# Mutating a minibinder against an Rrf2 family regulator

The starting design was a 72-residue minibinder that lay against its target, a bacterial Rrf2 family transcriptional regulator, mainly through its first and third helices.

Target: MSASSKLSNSVKALCFLAKHHPVPQNSACISMDTGINASKLRRHLSALAKAGILRTIQGAAGGFVLKKAPEDIHLQEIYCALEDRKAFHLDITTNPDNTVEETTIVNNYFLDLFTEIQVEIEDKMRTIKLSHIINHISDNKGV

Starting design: MSEERRFKVIYVLLSYVRDYLDEKYGITREDIEKLAKKIAKDKDFKIQEISNAIVNGGNDELFDRMVKLLRQ

Structure prediction before any mutation:
């Protein structure tokens, strides 16, 4: 499962919740509208609630609602709630009884490089608000 | 490097050892952000020491200092 699928699916769910705000929506309703697998969706919604993007409402008419206005929700915080924040995997804990200095130097180089790239990715995401995505959808709808 | 930039870099670096910190020290995912903020403010911590610890498979003295800072 790629990182981009969690983010885009969660944004779809958040757009649905924004459309119906302030009426709570349960995961089944969101799944039916978005086409996202219900089990995966529940995990994403739970993570978003823990991150303070959603809150849960108990009871028969309960579900999820946005905790913040769409203009106060940034793509980076959605991403951070869902992902391990490692765009690139490094196998840097392997220590095969070689003390090869060159391997350590290369591992440090790529760790530093990937860390900088990750910060840049997240900085770009900080400039993107959920409200911008909602407006984009509205602007590009047909009739 | 600004404190804000230090925070962002440290937060990403700690993510590479998140499972290790949880398993050995009981540091939760929500603690990682708090820890990164505290380290970013503490100029005695050098970012290079953190990256070296990650690459070399740990540094108990460094991680013990981190835990002490978190628990202040």
């Amino acid at each position: 499962m790629s990182a981009s699928s969690k983010l885009s699916n969660s944004v779809k769910a958040l757009c649905f919740l924004a459309k119906h705000h302030p009426v709570p929506q349960n995961s089944a309703c969101i799944s039916m509208d978005t086409g996202i697998n219900a089990s995966k969706l529940r995990r994403h919604l739970s993570a978003l609630a823990k991150a303070g993007i959603l809150r849960t409402i108990q009871g028969a008419a309960g579900g999820f609602v946005l905790k913040k206005a769409p203009e106060d929700i940034h793509l980076q915080e959605i991403y951070c709630a869902l992902e391990d924040r490692k765009a690139f995997h490094l196998d840097i804990t392997t220590n095969p009884d070689n003390t090869v200095e060159e391997t350590t130097i290369v591992n440090n180089y790529f760790l530093d490089l990937f860390t900088e790239i990750q910060v840049e990715i997240e900085d770009k995401m900080r400039t993107i608000k959920l409200s911008h995505i909602i407006n984009h959808i509205s602007d590009n709808k047909g009739v | 490097m600004s404190e804000e930039r230090r925070f962002k870099v440290i937060y990403v670096l700690l993510s590479y050892v998140r499972d290790y910190l949880d398993e050995k020290y009981g540091i939760t995912r929500e603690d990682i952000e708090k820890l990164a903020k505290k380290i970013a403010k503490d100029k005695d911590f050098k970012i290079q020491e953190i990256s070296n610890a990650i690459v070399n498979g740990g540094n108990d003295e460094l991680f013990d200092r981190m835990v002490k800072l978190l628990r202040q």

On binder helix 1, V12, L13 and Y16 covered target L111, T115 and Q118, while R5 and K8 paired with target E116 and D123. Helix 3 added I54 and V55 around target L111, and binder R18 and R29 reached target D84.

Every structure and change in binding we will discuss was computed, not measured. Mutations always refer to the binder, and each mutant was built on and compared with the current lead, initially the starting design.

## K8H/V9A

Binder K8 formed a salt bridge with target D123 and lay against V119 and R126; V9 only grazed the same helix. The mutant was predicted to bind worse and could not be placed reliably. Histidine, shorter and mostly uncharged, may have been a poor partner for D123.

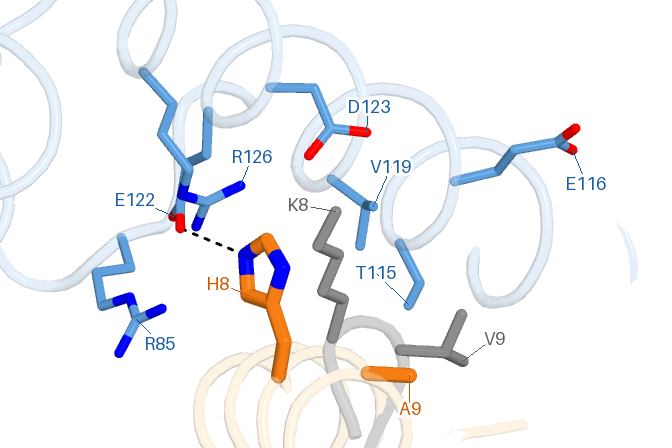
K8H/V9A near target V119, D123 and R126, with old side chains in gray, new ones in orange and target residues in blue. These views use one predicted model apiece and draw its polar contacts as dashes; the text follows the consensus of the predictions, so the two can differ.

## R29F/I54L/V55R

Binder R29 paired with target D84, I54 touched target L111, and V55 nestled among target T104, N107, N108 and L111. These mutations were predicted to weaken binding greatly. No dependable complex emerged, but forcing arginine into a snug, uncharged site was one plausible cost.

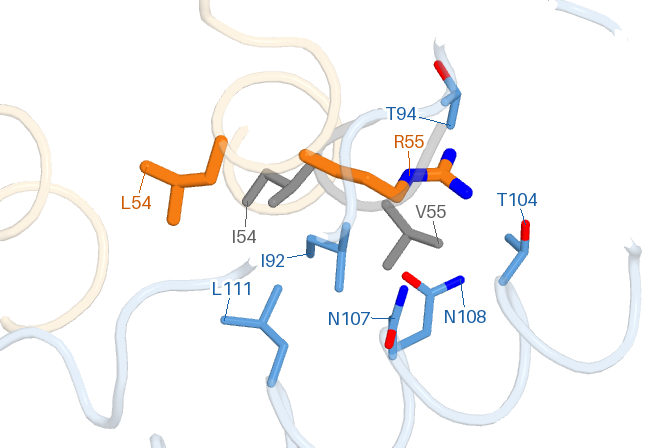
V55R and I54L with target N107, N108 and L111.

## K8L/Y11E

Here K8, the partner of target D123, changed along with Y11, which rested on target R85. The pair was predicted to be deleterious. E11 formed a salt bridge with target R85, and L8 touched target V119 and E122. Apparently these contacts did not repay the lost D123 bridge.

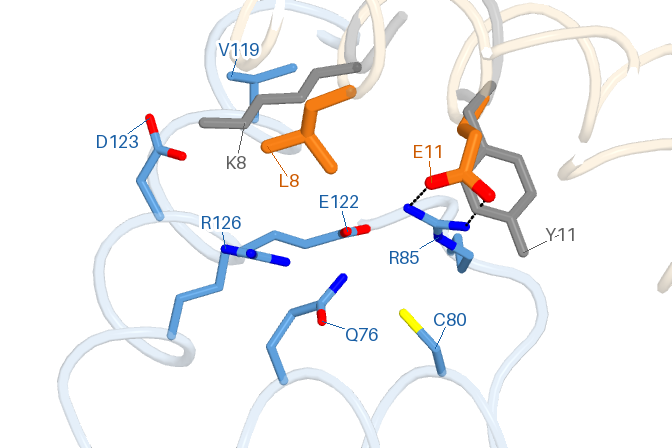
K8L/Y11E with target R85, V119 and D123.

## E30Q/S51K

Binder E30 had no lasting contact, and S51 just brushed target N108, L111 and D112. This mutant was predicted to bind better and became the current lead. K51 lay along target L111 and formed a salt bridge with D112, while Q30 hydrogen-bonded to the backbone of target K50. Lysine plausibly suited adjoining greasy and acidic residues, though either mutation could have contributed.

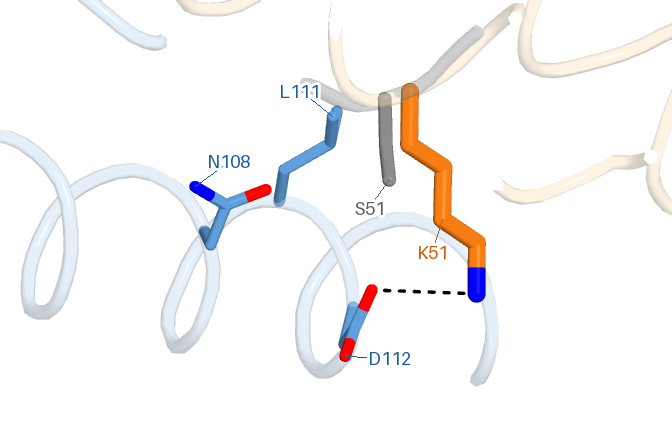
S51K with target N108, L111 and D112.

## V12M/Q30D/I54M

Binder V12 sat against target T115, Q118 and V119, Q30 held target K50, and I54 met target L111. The changes were expected to reduce affinity sharply. The model settled on no clear arrangement; perhaps the longer methionines crowded places that branched side chains had fitted.

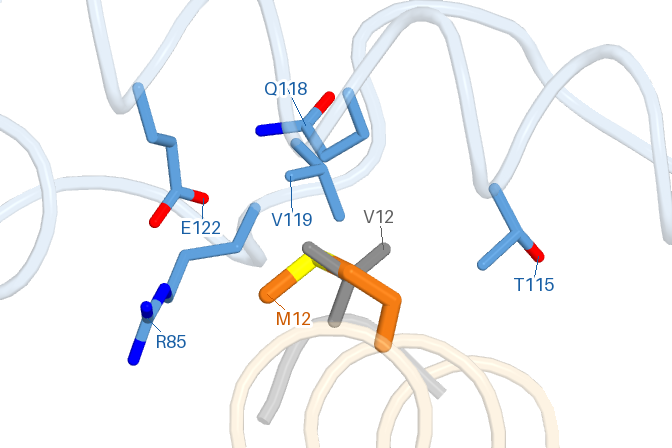
V12M with target T115, Q118 and V119.

## K8L/V55T

Leucine again replaced K8 opposite target D123, this time with a change at V55, beside target T104, N107 and N108. Binding was predicted to be far worse, and the placement was uncertain. Removing a salt bridge while making a nonpolar contact polar may have loosened both helices.

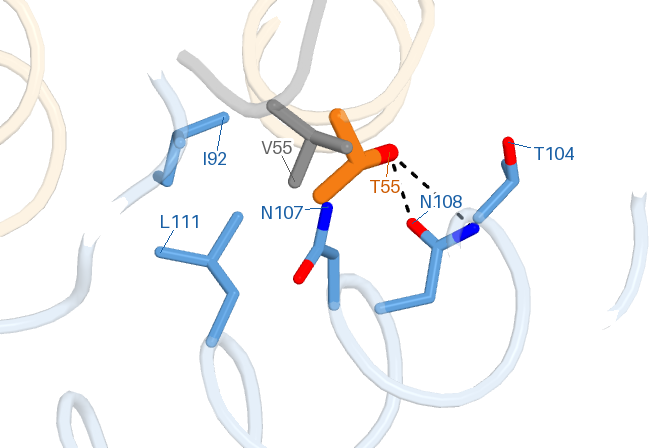
V55T with target T104, N107 and N108.

## K8Y/L13R/R18E

Binder K8 and R18 paired with target D123 and D84, and L13 covered target L111 and T115. The combination was predicted to be strongly deleterious. There was no trustworthy structure to inspect, but it removed two favorable charges and put a charge on a hydrophobic contact.

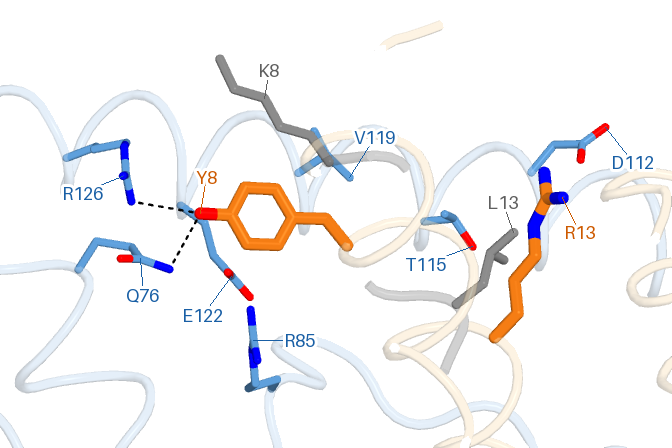
K8Y and L13R with target D112, T115, V119 and R126.

## L13M/K51E

Both L13 and K51 touched target L111, with K51 also bridging to target D112. The mutant was predicted to weaken binding. M13 kept target T115 but lost L111, and E51 placed a negative charge beside target D112. Repulsion and poorer packing were both likely costs.

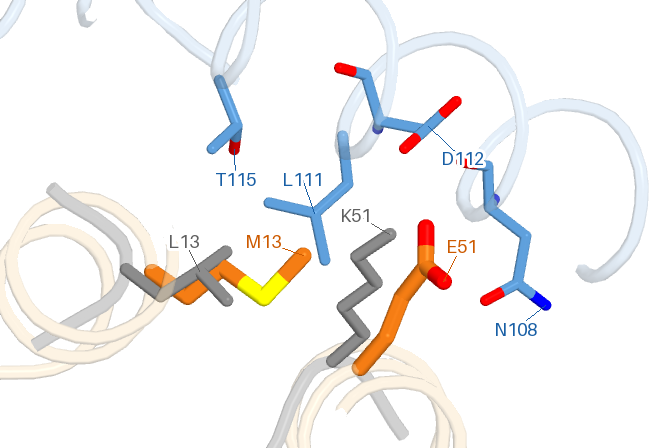
K51E and L13M with target L111, D112 and T115.

## L13M/Y16F

Binder L13 spanned target L111 and T115, and Y16 lay against target K86, L90 and L111. These mutations were expected to reduce affinity. F16 added target F114 and T115, but M13 again lost L111, and binder R18 lost its bridge to target D84. Extra ring contacts seemingly could not compensate.

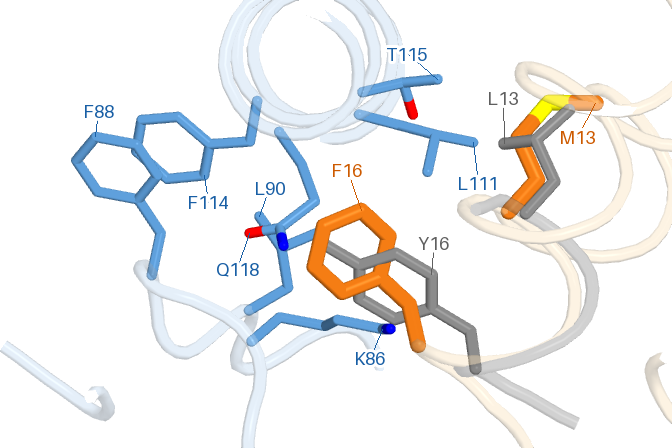
Y16F and L13M with target L90, L111, F114 and T115.

## V12Y/L13F/I54R

Binder V12, L13 and I54 together covered the target helix from L111 to V119. A large loss of binding was predicted, with no convincing docked structure. Two aromatic rings and an arginine were probably too bulky for this close-fitting surface.

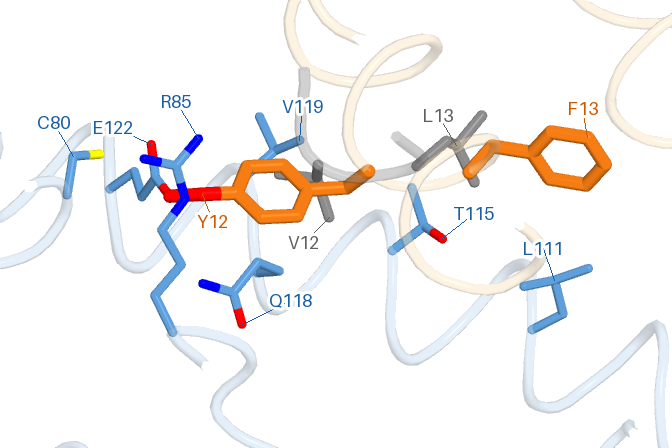
V12Y and L13F with target L111, T115, Q118 and V119.

## S15P/R18N/K51L

Binder S15 skimmed the target loop from D84 to K86, while R18 and K51 paired with target D84 and D112. The mutant was predicted to bind worse. P15 touched target R85 and L51 kept target L111, but both salt bridges vanished, a likely cost. Proline may also have strained helix 1.

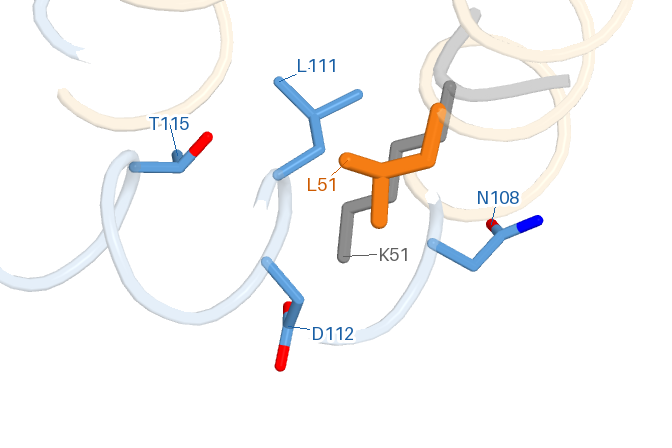
K51L with target L111 and D112.

## Y16V/R18L/Q48H

Binder Y16 reached target K86, L90 and L111, R18 held target D84, and Q48 grazed target N108. This set was predicted to be deleterious. V16 only just reached target F88, and neither L18 nor H48 kept a regular contact. The binder had probably given up too much of its hold on the loop.

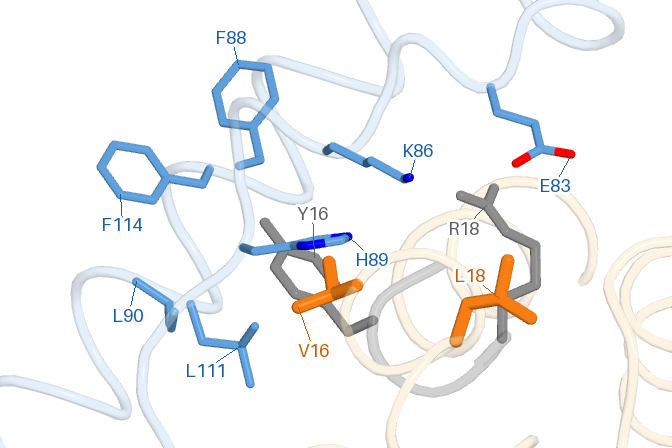
Y16V and R18L with target K86, F88, L90 and L111.

## S15R/R29S

Binder S15 made only glancing contact with the target loop, and R29 hydrogen-bonded to the backbone of target C80 and E83. The pair was expected to enhance affinity and was carried into the current lead. R15 formed a salt bridge with target E122 and a backbone hydrogen bond with target K86, while S29 hydrogen-bonded to target E83. Tying loop and helix together may have outweighed binder R18's lost bridge to target D84.

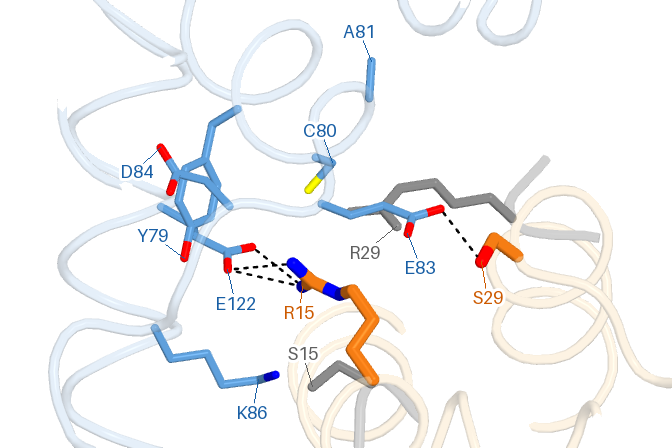
S15R/R29S with target E83, K86 and E122.

## V9W/L13R/G57A

Binder V9 and G57 lightly touched the target, near T115 and T93 respectively, whereas L13 sat firmly on target L111 and T115. Binding was predicted to weaken greatly. Yet W9 met target T115, and R13 kept target L111 and bridged to D112. Binder K51 lost L111, hinting at crowding, but the contacts did not explain so large a drop.

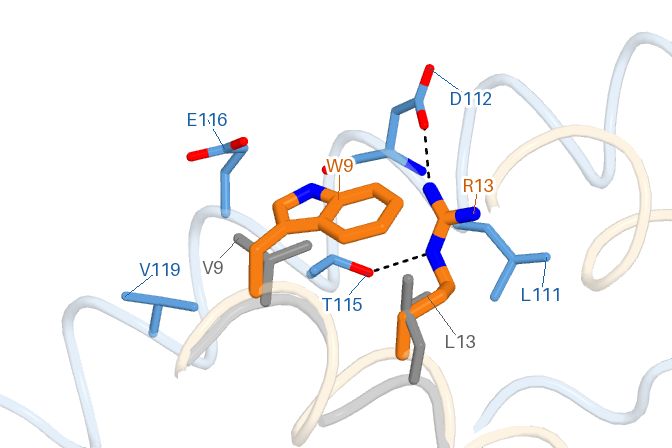
L13R and V9W with target L111, D112 and T115.

## R15L/K51Y

Binder R15 and K51 supplied the salt bridges to target E122 and D112. Replacing both was predicted to be strongly deleterious. L15 rested on target R85, and Y51 kept target L111 and hydrogen-bonded to D112. These neutral contacts were apparently poor substitutes for two charge pairs.

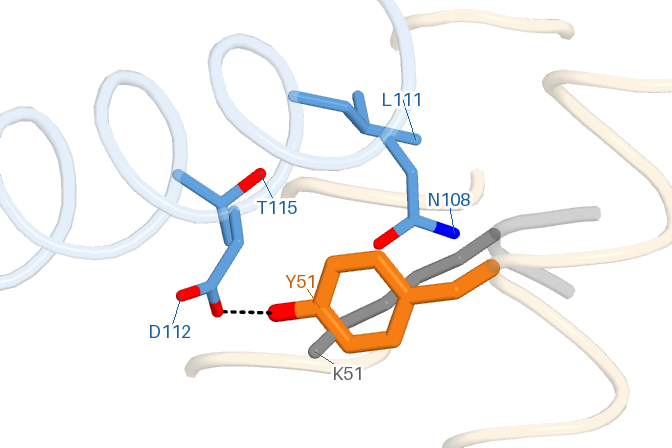
K51Y with target L111 and D112.

## K8Q/R15K/V55M

Binder K8 paired with target D123, R15 linked target K86 and E122, and V55 sat among target T104, N107, N108 and L111. The mutant was predicted to bind far worse. Q8 offered D123 only a hydrogen bond, K15 kept E122 but lost K86, and M55 gave up T104 and L111 while gaining backbone bonds to target T94. Several losses may have added up.

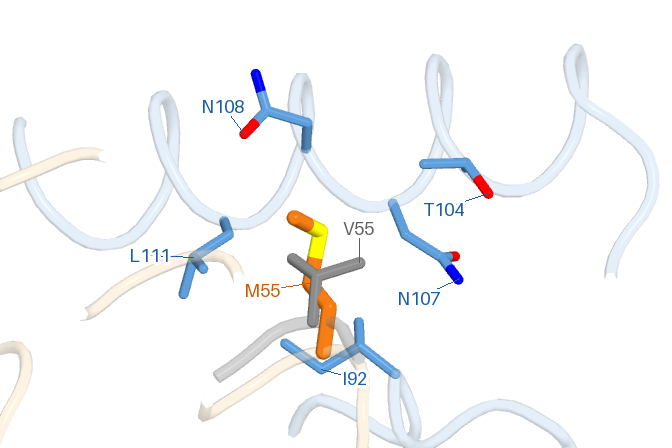
V55M with target T104, N107, N108 and L111.

## Y11H/V55L/M66I

Binder Y11 now touched target C80, V55 occupied its site by target N107, N108 and L111, and M66 had no regular target contact. These mutations were predicted to strengthen binding, and all three joined the current lead. L55 exchanged target T104 for the hydrophobic I92, H11 only brushed target Q76 and C80, and I66 stayed off the interface. Better filling by leucine was a plausible reason, though it was never tested alone.

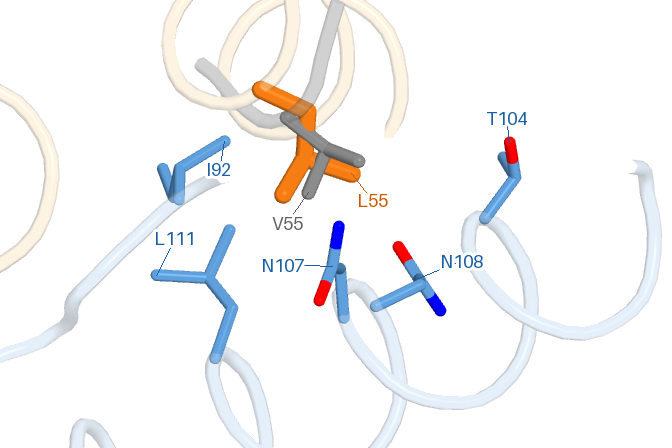
V55L with target I92, N107, N108 and L111.

## V9K/T28N

Binder V9 lay at the fringe of target T115, E116 and V119, and T28 had no persistent contact. The change was predicted to be neutral and was not kept. K9 formed salt bridges with target D112 and E116, while N28 remained unengaged. Both acids already had binder partners, so another may have added little.

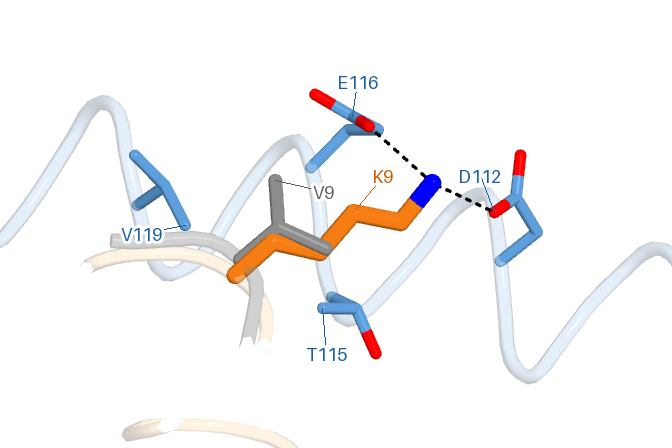
V9K with target D112 and E116.

## K8Q/Q30I

Binder K8 still paired with target D123, while Q30 now only skimmed target K50 and A51. The mutant was expected to reduce affinity substantially. Q8 again made just a hydrogen bond to D123, I30 made no stable contact, and binder R15 and S29 lost their hydrogen bonds to the target loop. Losing the lysine's charge was a likely contributor.

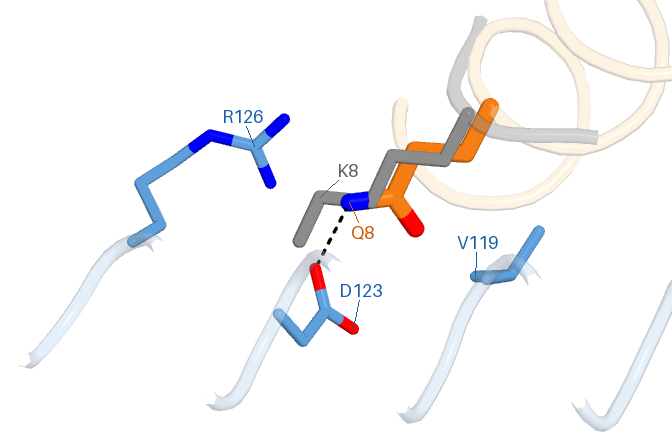
K8Q with target V119, D123 and R126.

## The resulting design

The best design carried Y11H/S15R/R29S/E30Q/S51K/V55L/M66I. It was predicted to bind far better than the starting design, with a confidently modelled interface.

Final design: MSEERRFKVIHVLLRYVRDYLDEKYGITSQDIEKLAKKIAKDKDFKIQEIKNAILNGGNDELFDRIVKLLRQ

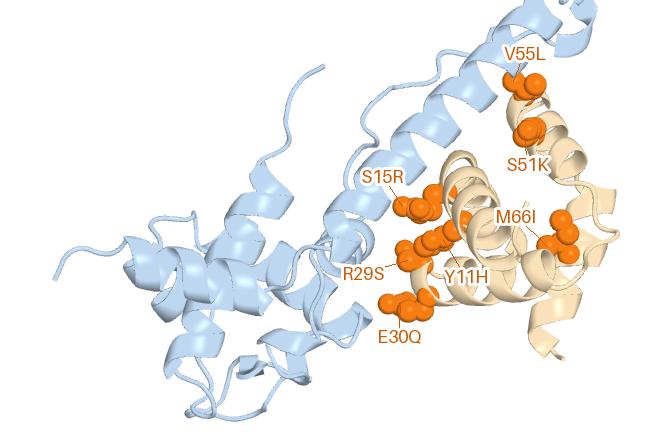
The whole final complex, with the target in pale blue, the binder in pale orange and side chains that differ from the start as orange spheres.

## What this target wants

Because mutations came in groups, the preference at any one position remains an inference. The predictions favored a close-fitting hydrophobic center around target L111 and T115: binder V12, L13 and I54, with Y16 extending to target L90 and L55 to target I92.

Around that center, they favored long, positive side chains facing the target's acids: binder R5 at E116 and E120, K8 at D123, R15 at E122, R18 at E83, and K51 at D112. Small or neutral polar residues completed the edges, with binder S29 bonding to target E83 and Q48 to target N108.

The predictions argued against replacing binder K8, since every mutant that did so fared worse, and against removing or reversing the charge at binder position 51. They also disfavored mutants with bulkier or charged residues at binder positions 12, 13 and 54, or a small one at 16. Extra salt bridges were not enough by themselves; the designs that fared best added contacts while keeping the hydrophobic center intact.